Client: My target is 5-formyltetrahydrofolate cyclo-ligase from Anoxybacillus: MDKKQLRQQIKQRLLHMTKEERKKKENVIHDILFHQHLWQTAQVIGITISRQIEIDTTCIIERAWQEGKKVAIPKCDVTTKQMTFREIRSFQQTERTFFDLYEPIVEETREVRKHEIALLFVPGLAFVRKGYRLGYGGGYYDRYLVDFPNDTLSLAYDCQIVSTLPIEQHDIPVQIIITNEGIVVCENE

My starting design is a 65-residue minibinder: GEEIRRRYEEALEAFRELGETDYAALVLAALELFEKDKDTMSESEKDFYVQFLEMAEEEVEKKAQ

Predicted complex (target, then binder):
Amino acid sequence: MDKKQLRQQIKQRLLHMTKEERKKKENVIHDILFHQHLWQTAQVIGITISRQIEIDTTCIIERAWQEGKKVAIPKCDVTTKQMTFREIRSFQQTERTFFDLYEPIVEETREVRKHEIALLFVPGLAFVRKGYRLGYGGGYYDRYLVDFPNDTLSLAYDCQIVSTLPIEQHDIPVQIIITNEGIVVCENE
Amino acid sequence: GEEIRRRYEEALEAFRELGETDYAALVLAALELFEKDKDTMSESEKDFYVQFLEMAEEEVEKKAQ
Repeated sequence: MDKKQLRQQIKQRLLHMTKEERKKKENVIHDILFHQHLWQTAQVIGITISRQIEIDTTCIIERAWQEGKKVAIPKCDVTTKQMTFREIRSFQQTERTFFDLYEPIVEETREVRKHEIALLFVPGLAFVRKGYRLGYGGGYYDRYLVDFPNDTLSLAYDCQIVSTLPIEQHDIPVQIIITNEGIVVCENE
Repeated sequence: GEEIRRRYEEALEAFRELGETDYAALVLAALELFEKDKDTMSESEKDFYVQFLEMAEEEVEKKAQ
């Protein structure tokens, strides 16, 4: 199965879940996350503002602020192929951009450098248990991860875990995946 | 490469027909960068432009509904 076919298959699985199923699974995922040592000790997190079929991250962002953590969200630049993270202190410091993405308003936010991010949430459409991902588009995270020095994790519904992916030599796996069925420790190195 | 360029041009024209001038400008910028570097880009870079194209094509379909 090629990447395009797999993306379409997984998107259909995600769309097939009812609102009630998604909420139940999200609550389990969020509860597992908040009890993890790597979450509890992280003072700065890097995370996306989720789109409609993704696991909801707005509750995670709000919880991080309640705990006194700093939250950085990404801004991508097509021309330079760079992804930078910028601290937001409220959703008012974000703007809607292309493809229903929310990005930080540069004039209202400060850049957060890689080494400052203690825990990076890495999005994906599908995952294998070894921590490799099929992304939505752009390869920004694979480039960002090359020299990222700290902890990485992904959140996934159980239906996003697949047995095989087309994996390329430059792909970088995440350290753990949290699902509604438990934690996958991705031991690759 | 010629199929990737054709698909970009189709997405660009579709956004123009829909009146989505900001999306059209974004797609055109990506196409110009792809064409500039296509002979020297890595497989990872090529995959970036293909994934961007797929997102643009999906957005055209969404907006056409």

Where do they meet?

Consultant: The binder's second helix lies against target Phe98, Phe99, Val78 and Thr79. Its third runs past the target's glycine-rich loop around Gly138 and reaches target Lys3, Arg7 and Lys11. All structures and binding changes here are predicted by a model, not measured. Each mutant is made from the baseline, the best design so far, and compared with it.

Client: What happens with binder Asp22 to Tyr and Asp47 to Asn?

Consultant: That mutant is a far poorer predicted binder. In the baseline, Asp22 on helix 2 rests against target Phe98, and Asp47 on helix 3 forms a salt bridge with target Lys3. Both charges disappear, but the mutant cannot be placed reliably, and neither swap can be blamed alone.

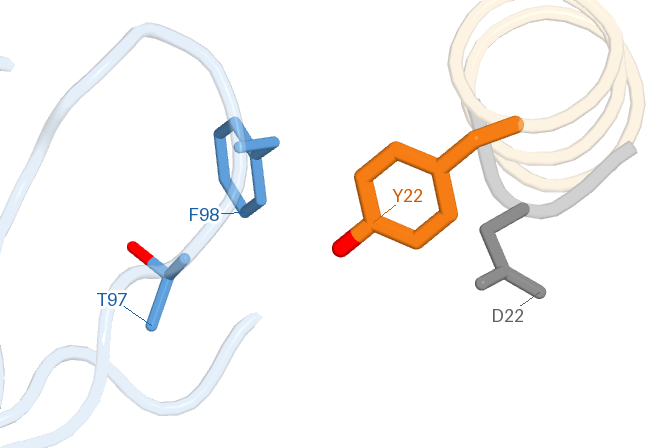
Binder Asp22 to Tyr near target Thr97 and Phe98, with the old side chain gray, the new one orange and target residues blue. Throughout, dashed lines are the polar contacts of just the one model drawn; the text goes by what most predictions agree on, which may be fewer bonds.

Client: And Ser44 to Arg?

Consultant: It is a much poorer predicted binder. Ser44, on helix 3, has no stable contact to lose, so the trouble may lie in accommodating arginine's large guanidinium group. The docking is too uncertain to confirm that.

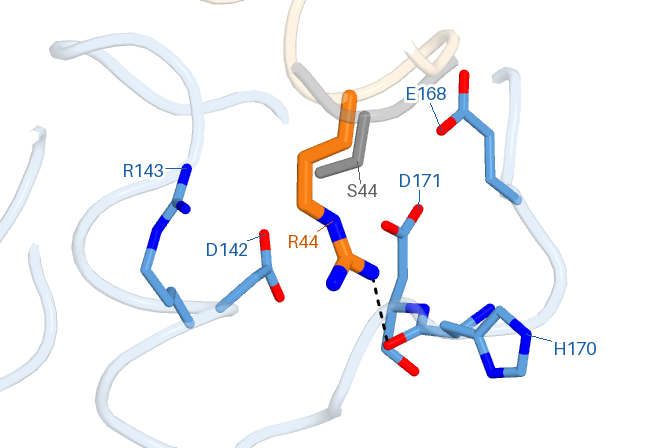
Binder Ser44 to Arg near target Asp142, Arg143, Glu168 and Asp171.

Client: How about Asp22 to Leu?

Consultant: This swap alone gives a far poorer predicted binder, with no dependable placement. Leucine might seem a natural partner for target Phe98, so the result suggests that aspartate's charge or shape matters beyond that contact.

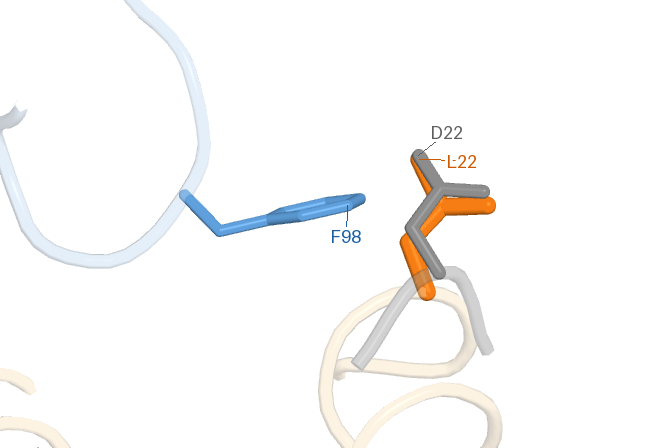
Binder Asp22 to Leu beside target Phe98.

Client: Tyr23 to His with Gln51 to His?

Consultant: Together they make a much poorer predicted binder. Tyr23 lies against target Phe98 and Phe99 and hydrogen-bonds to the latter's backbone, while Gln51 bonds to target Arg7 and the Gly137 backbone. Histidines may not reproduce that geometry, though their own contacts are unresolved.

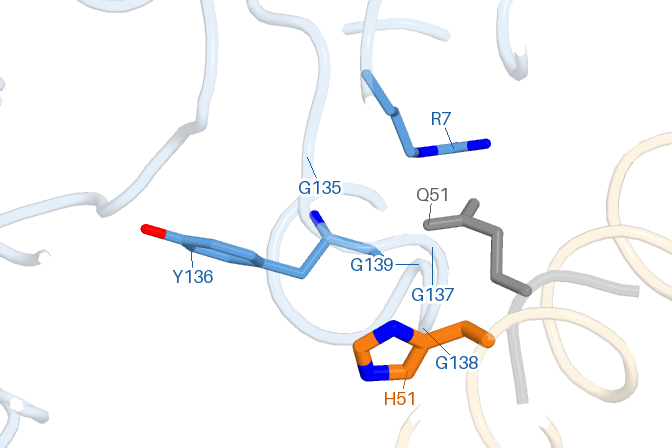
Binder Gln51 to His near target Arg7 and Gly135 through Gly139.

Client: What about Leu26 to His and Gln51 to Asp?

Consultant: The mutant is a poorer predicted binder, and its position is uncertain. Histidine puts a polar ring where Leu26 touches target Phe98 and Phe99. Aspartate is shorter than glutamine and lacks its hydrogen-bond donor for the target loop. Either could be responsible.

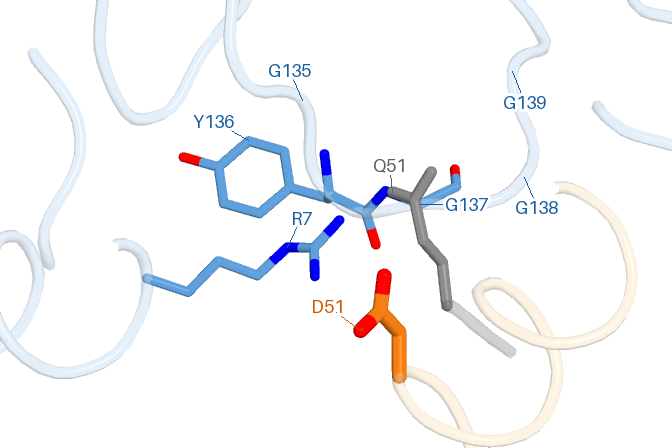
Binder Gln51 to Asp near target Arg7 and Gly135 through Gly139.

Client: And Phe48 to Asp?

Consultant: This is a better predicted binder and becomes the baseline. Phe48, on helix 3, leans on target Gly138 and Tyr140. Aspartate keeps the Gly138 contact and trades Tyr140 for a hydrogen bond to the target's Gly139 backbone. Glycine-rich loops often cradle anions with their backbone NH groups, which may explain the preference.

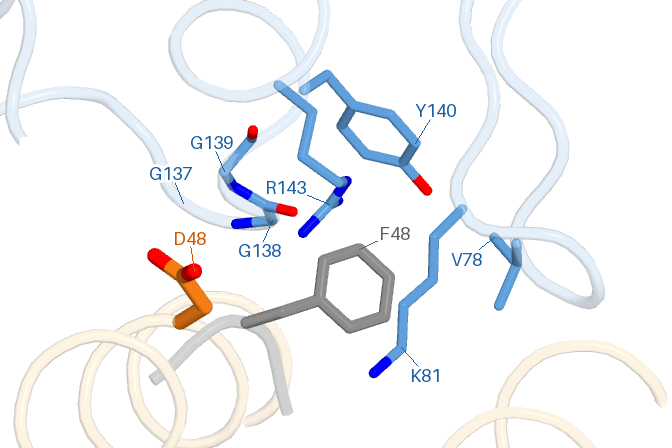
Binder Phe48 to Asp near target Gly138, Gly139, Tyr140 and Arg143.

Client: Met55 to Leu plus Ala56 to Phe?

Consultant: It is a comparable predicted binder, so the baseline stays. Leucine touches target Phe99 as methionine does, and Phe56 settles against that ring, which alanine only grazes. Binder Leu26 loses its contact there, however, so packing may simply be redistributed.

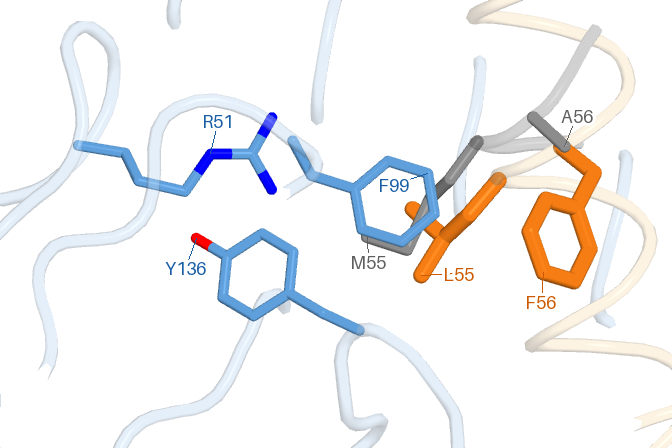
Binder Met55 to Leu and Ala56 to Phe near target Arg51, Phe99 and Tyr136.

Client: What does Leu26 to Ala do?

Consultant: It makes a far poorer predicted binder. From helix 2, leucine spans target Val78, Phe98 and Phe99, whereas alanine reaches only Phe98. New polar contacts appear elsewhere, but apparently cannot replace that hydrophobic filling.

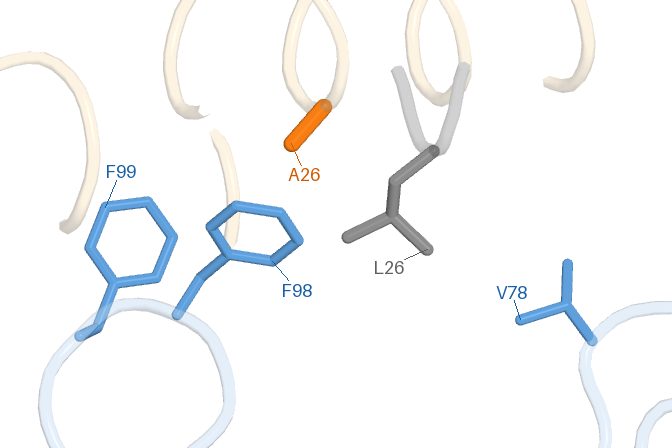
Binder Leu26 to Ala among target Val78, Phe98 and Phe99.

Client: Glu9 to Ala with Asp48 to Phe?

Consultant: The result is a poorer predicted binder. Position 9, on helix 1, has no lasting target contact either way. Phe48 regains target Tyr140 but gives up the bond to target Gly139. Since this reverses the earlier gain, it is the likelier cause.

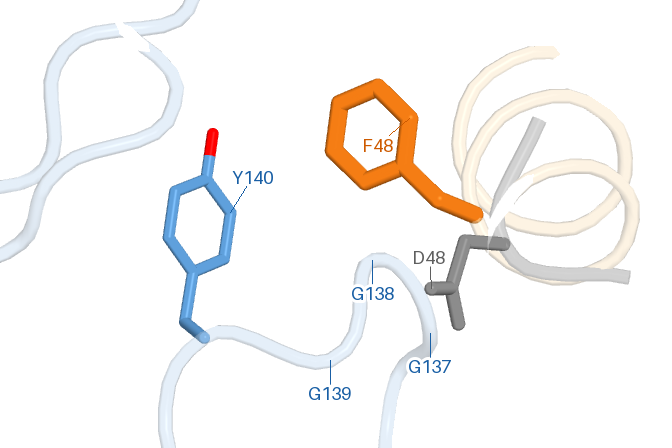
Binder Asp48 to Phe beside target Gly137 through Tyr140.

Client: How does Met55 to Asp fare?

Consultant: It is a poorer predicted binder. Aspartate still touches target Phe99 and adds a salt bridge to target Arg51. Methionine's flexible, nonpolar chain probably suits the ring better, and the bridge may not repay the cost of stripping water from a charge.

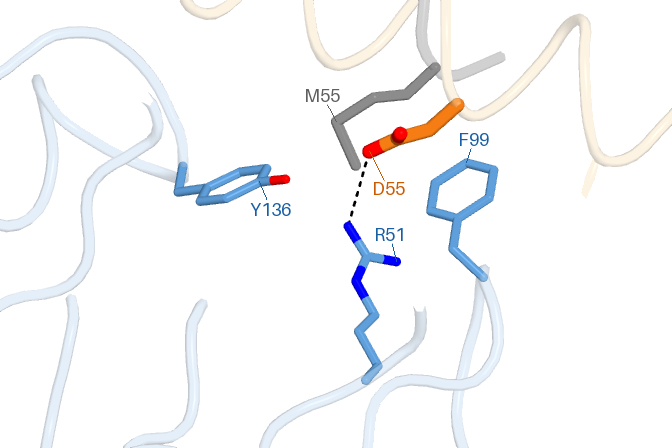
Binder Met55 to Asp near target Arg51, Phe99 and Tyr136.

Client: Leu33 to Tyr and Asp47 to Tyr?

Consultant: That pair yields a far poorer predicted binder, without a trustworthy docking. In this baseline, Leu33 meets target Thr79 and Lys81, while Asp47 touches target Lys3 and forms a salt bridge with target Arg7. Added bulk, lost charge or both could be at fault.

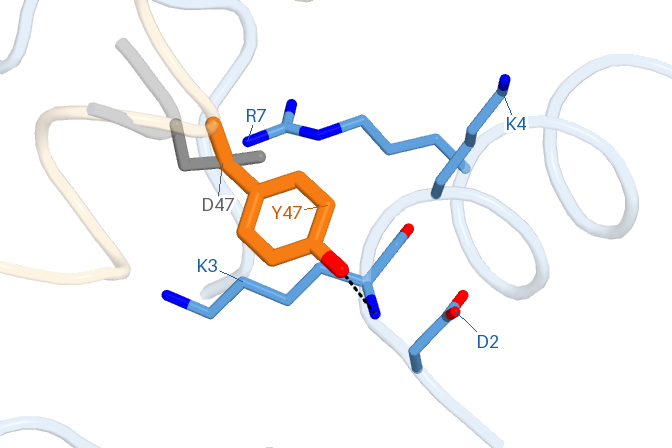
Binder Asp47 to Tyr near target Asp2, Lys3, Lys4 and Arg7.

Client: What about Asp47 to Gln alone?

Consultant: It is a much poorer predicted binder. Its contacts cannot be assigned, but neutral glutamine cannot keep the salt bridge to target Arg7. This basic patch seems to favor a short acid over a merely polar side chain.

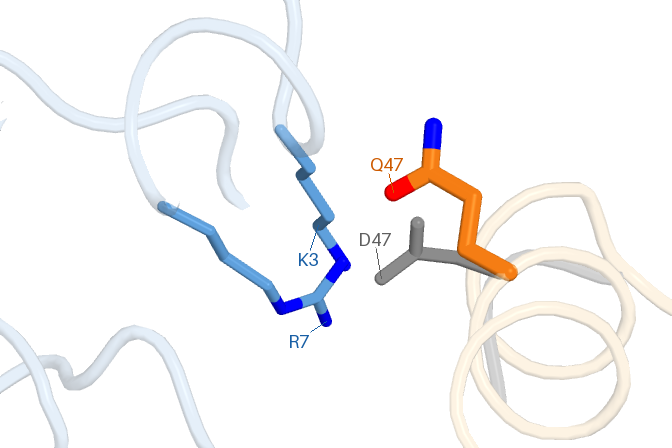
Binder Asp47 to Gln beside target Lys3 and Arg7.

Client: Asp22 to Phe together with Asp47 to Gly?

Consultant: A far poorer predicted binder results, with no clear placement. Phenylalanine replaces the acid beside target Phe98, and glycine removes the side chain facing target Lys3 and Arg7, perhaps also loosening helix 3. Their shares are unknown, though single swaps show both positions are sensitive.

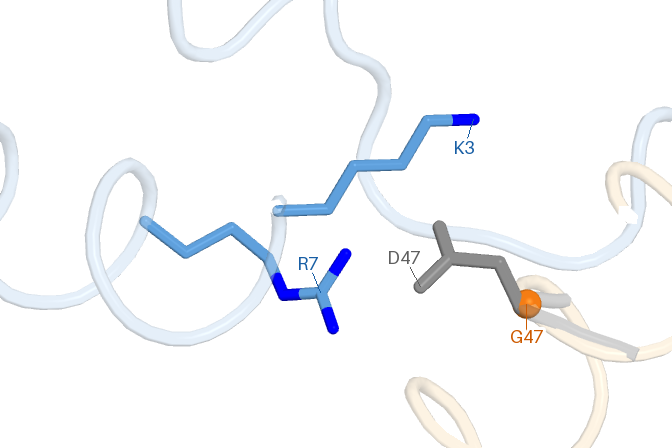
Binder Asp47 to Gly near target Lys3 and Arg7, with the mutant overlaid on the earlier design's pose.

Client: And Lys36 to Arg with Asp48 to Phe?

Consultant: This mutant is a far poorer predicted binder. Position 36, on helix 2, makes no consistent target contact before or after. Phe48 touches target Val78, Lys81, Gly138 and Tyr140, but the Gly139 bond is lost, as is binder Ser44's backbone bond to target Glu168. The contacts do not clearly explain why this falls further than the other Phe48 reversal.

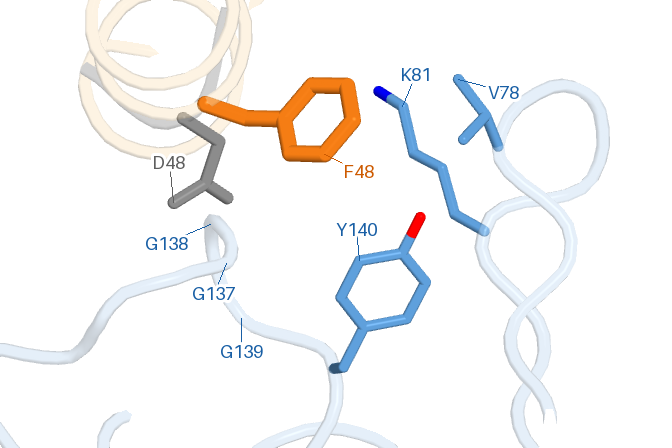
Binder Asp48 to Phe near target Val78, Lys81 and Gly137 through Tyr140.

Client: What about Ala30 to Trp and Ser44 to Lys?

Consultant: They give a better predicted binder, and both join Asp48 in the baseline. Ala30, on helix 2, only brushes target Val78, while tryptophan reaches target Val78, Gly138 and Tyr140. Lys44 keeps the backbone bond to target Glu168 and adds salt bridges to target Asp142 and Asp171. Filling space and pairing charges may both help, even though binder Asp48 loses its Gly139 bond and sits near the like charge of target Asp142. Given the earlier arginine result, positive charge at 44 is no guarantee.

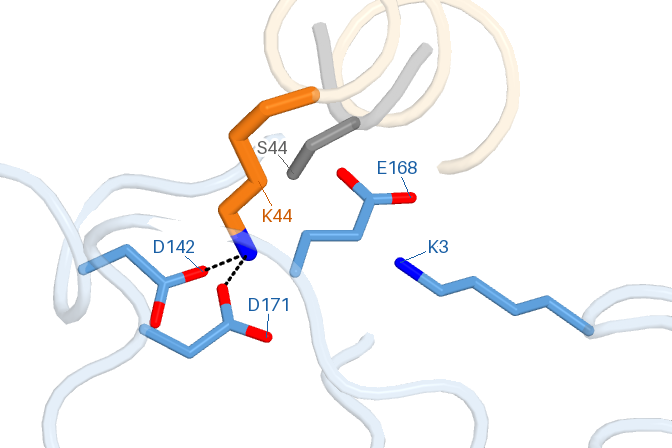
Binder Ser44 to Lys near target Lys3, Asp142, Glu168 and Asp171.

Client: Ala29 to Ile with Trp30 to Leu?

Consultant: That is a much poorer predicted binder. Isoleucine, like alanine, hardly reaches the target. Leu30 keeps target Val78 but loses Gly138 and Tyr140, and binder Leu26 and Leu33 also shed contacts. Losing the large ring plausibly loosens helix 2's fit, although Ile29 may contribute.

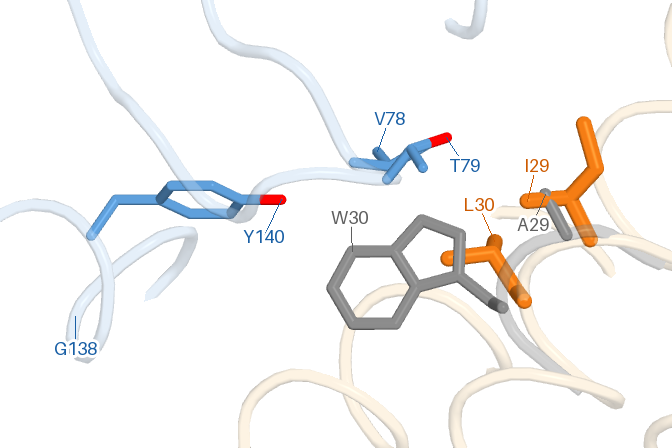
Binder Trp30 to Leu and Ala29 to Ile near target Val78, Thr79, Gly138 and Tyr140.

Client: Trp30 to Gln and Lys44 to Ser?

Consultant: The combination is a poorer predicted binder. Of tryptophan's partners, Gln30 retains only target Val78. Ser44 keeps the backbone bond to target Glu168 but lacks lysine's salt bridges. This supports the value of Trp30 and Lys44 together without separating them.

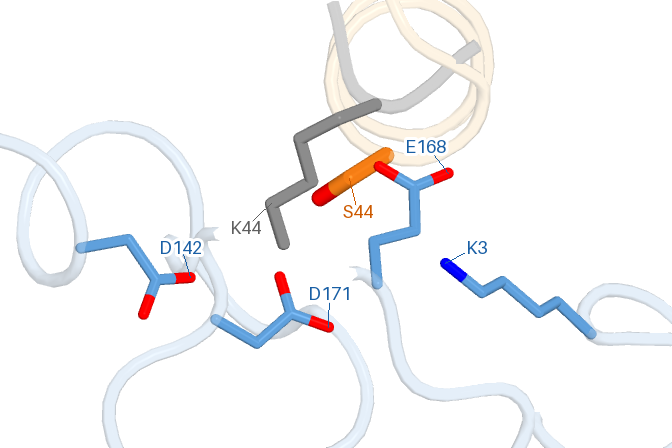
Binder Lys44 to Ser near target Lys3, Asp142, Glu168 and Asp171.

Client: How about Tyr49 to Asp and Phe52 to Leu?

Consultant: This mutant is a better predicted binder, so both helix 3 swaps are kept. Tyr49's hydrogen bond to target Lys81 goes, and Asp49 finds no regular target partner. Phe52 touches target Phe99, whereas Leu52 meets target Gly138. Meanwhile, binder Trp30 leaves target Val78, Gly138 and Tyr140 for Phe99. The smaller leucine may make room for that shift, but neither swap is tested alone.

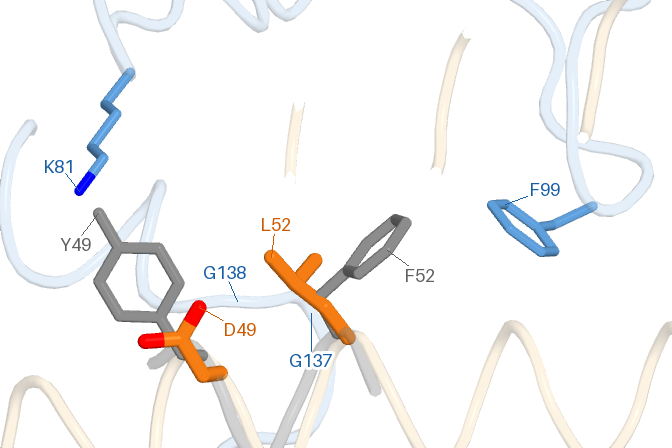
Binder Phe52 to Leu and Tyr49 to Asp near target Lys81, Phe99, Gly137 and Gly138.

Client: Which design is best overall?

Consultant: That one, a far better predicted binder than the start, with a confidently modelled interface. It carries Ala30 to Trp, Ser44 to Lys, Phe48 to Asp, Tyr49 to Asp and Phe52 to Leu.

Its sequence is: GEEIRRRYEEALEAFRELGETDYAALVLAWLELFEKDKDTMSEKEKDDDVQLLEMAEEEVEKKAQ

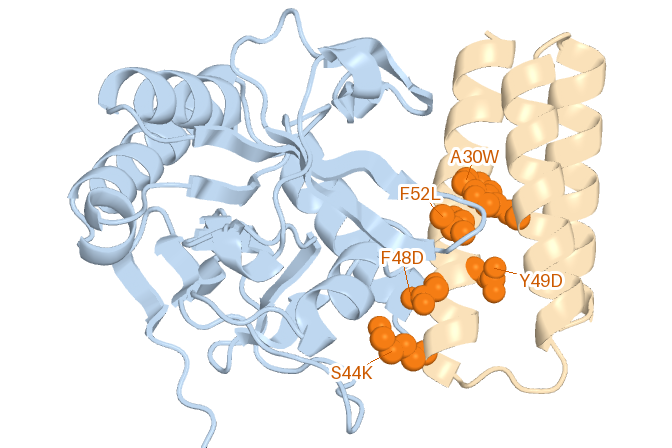
The whole final complex, with the target pale blue, the binder pale orange and side chains that differ from the start as orange spheres.

Client: So what does this target want from a binder?

Consultant: Around target Phe98 and Phe99, the predictions favor substantial aromatic or nonpolar side chains: binder Tyr23, Leu26, Trp30 and Met55. At the target's glycine-rich loop, they favor binder Gln51 for backbone hydrogen bonds, Leu52 for packing, and a small acid at 48, which pairs with target Arg143 in the final design.

They also favor complementary charges, with binder Asp47 facing target Arg7 and binder Lys44 facing target Asp142. Of the gains, only Asp48 is isolated; Trp30 with Lys44, and Asp49 with Leu52, are supported as pairs.

The predictions argue against replacing binder Asp22 or Asp47, shrinking Leu26, or placing arginine at 44, phenylalanine at 48 or aspartate at 55. Broadly, they favor hydrophobic bulk at the target's phenylalanines and short acids by its glycine-rich loop and basic patch.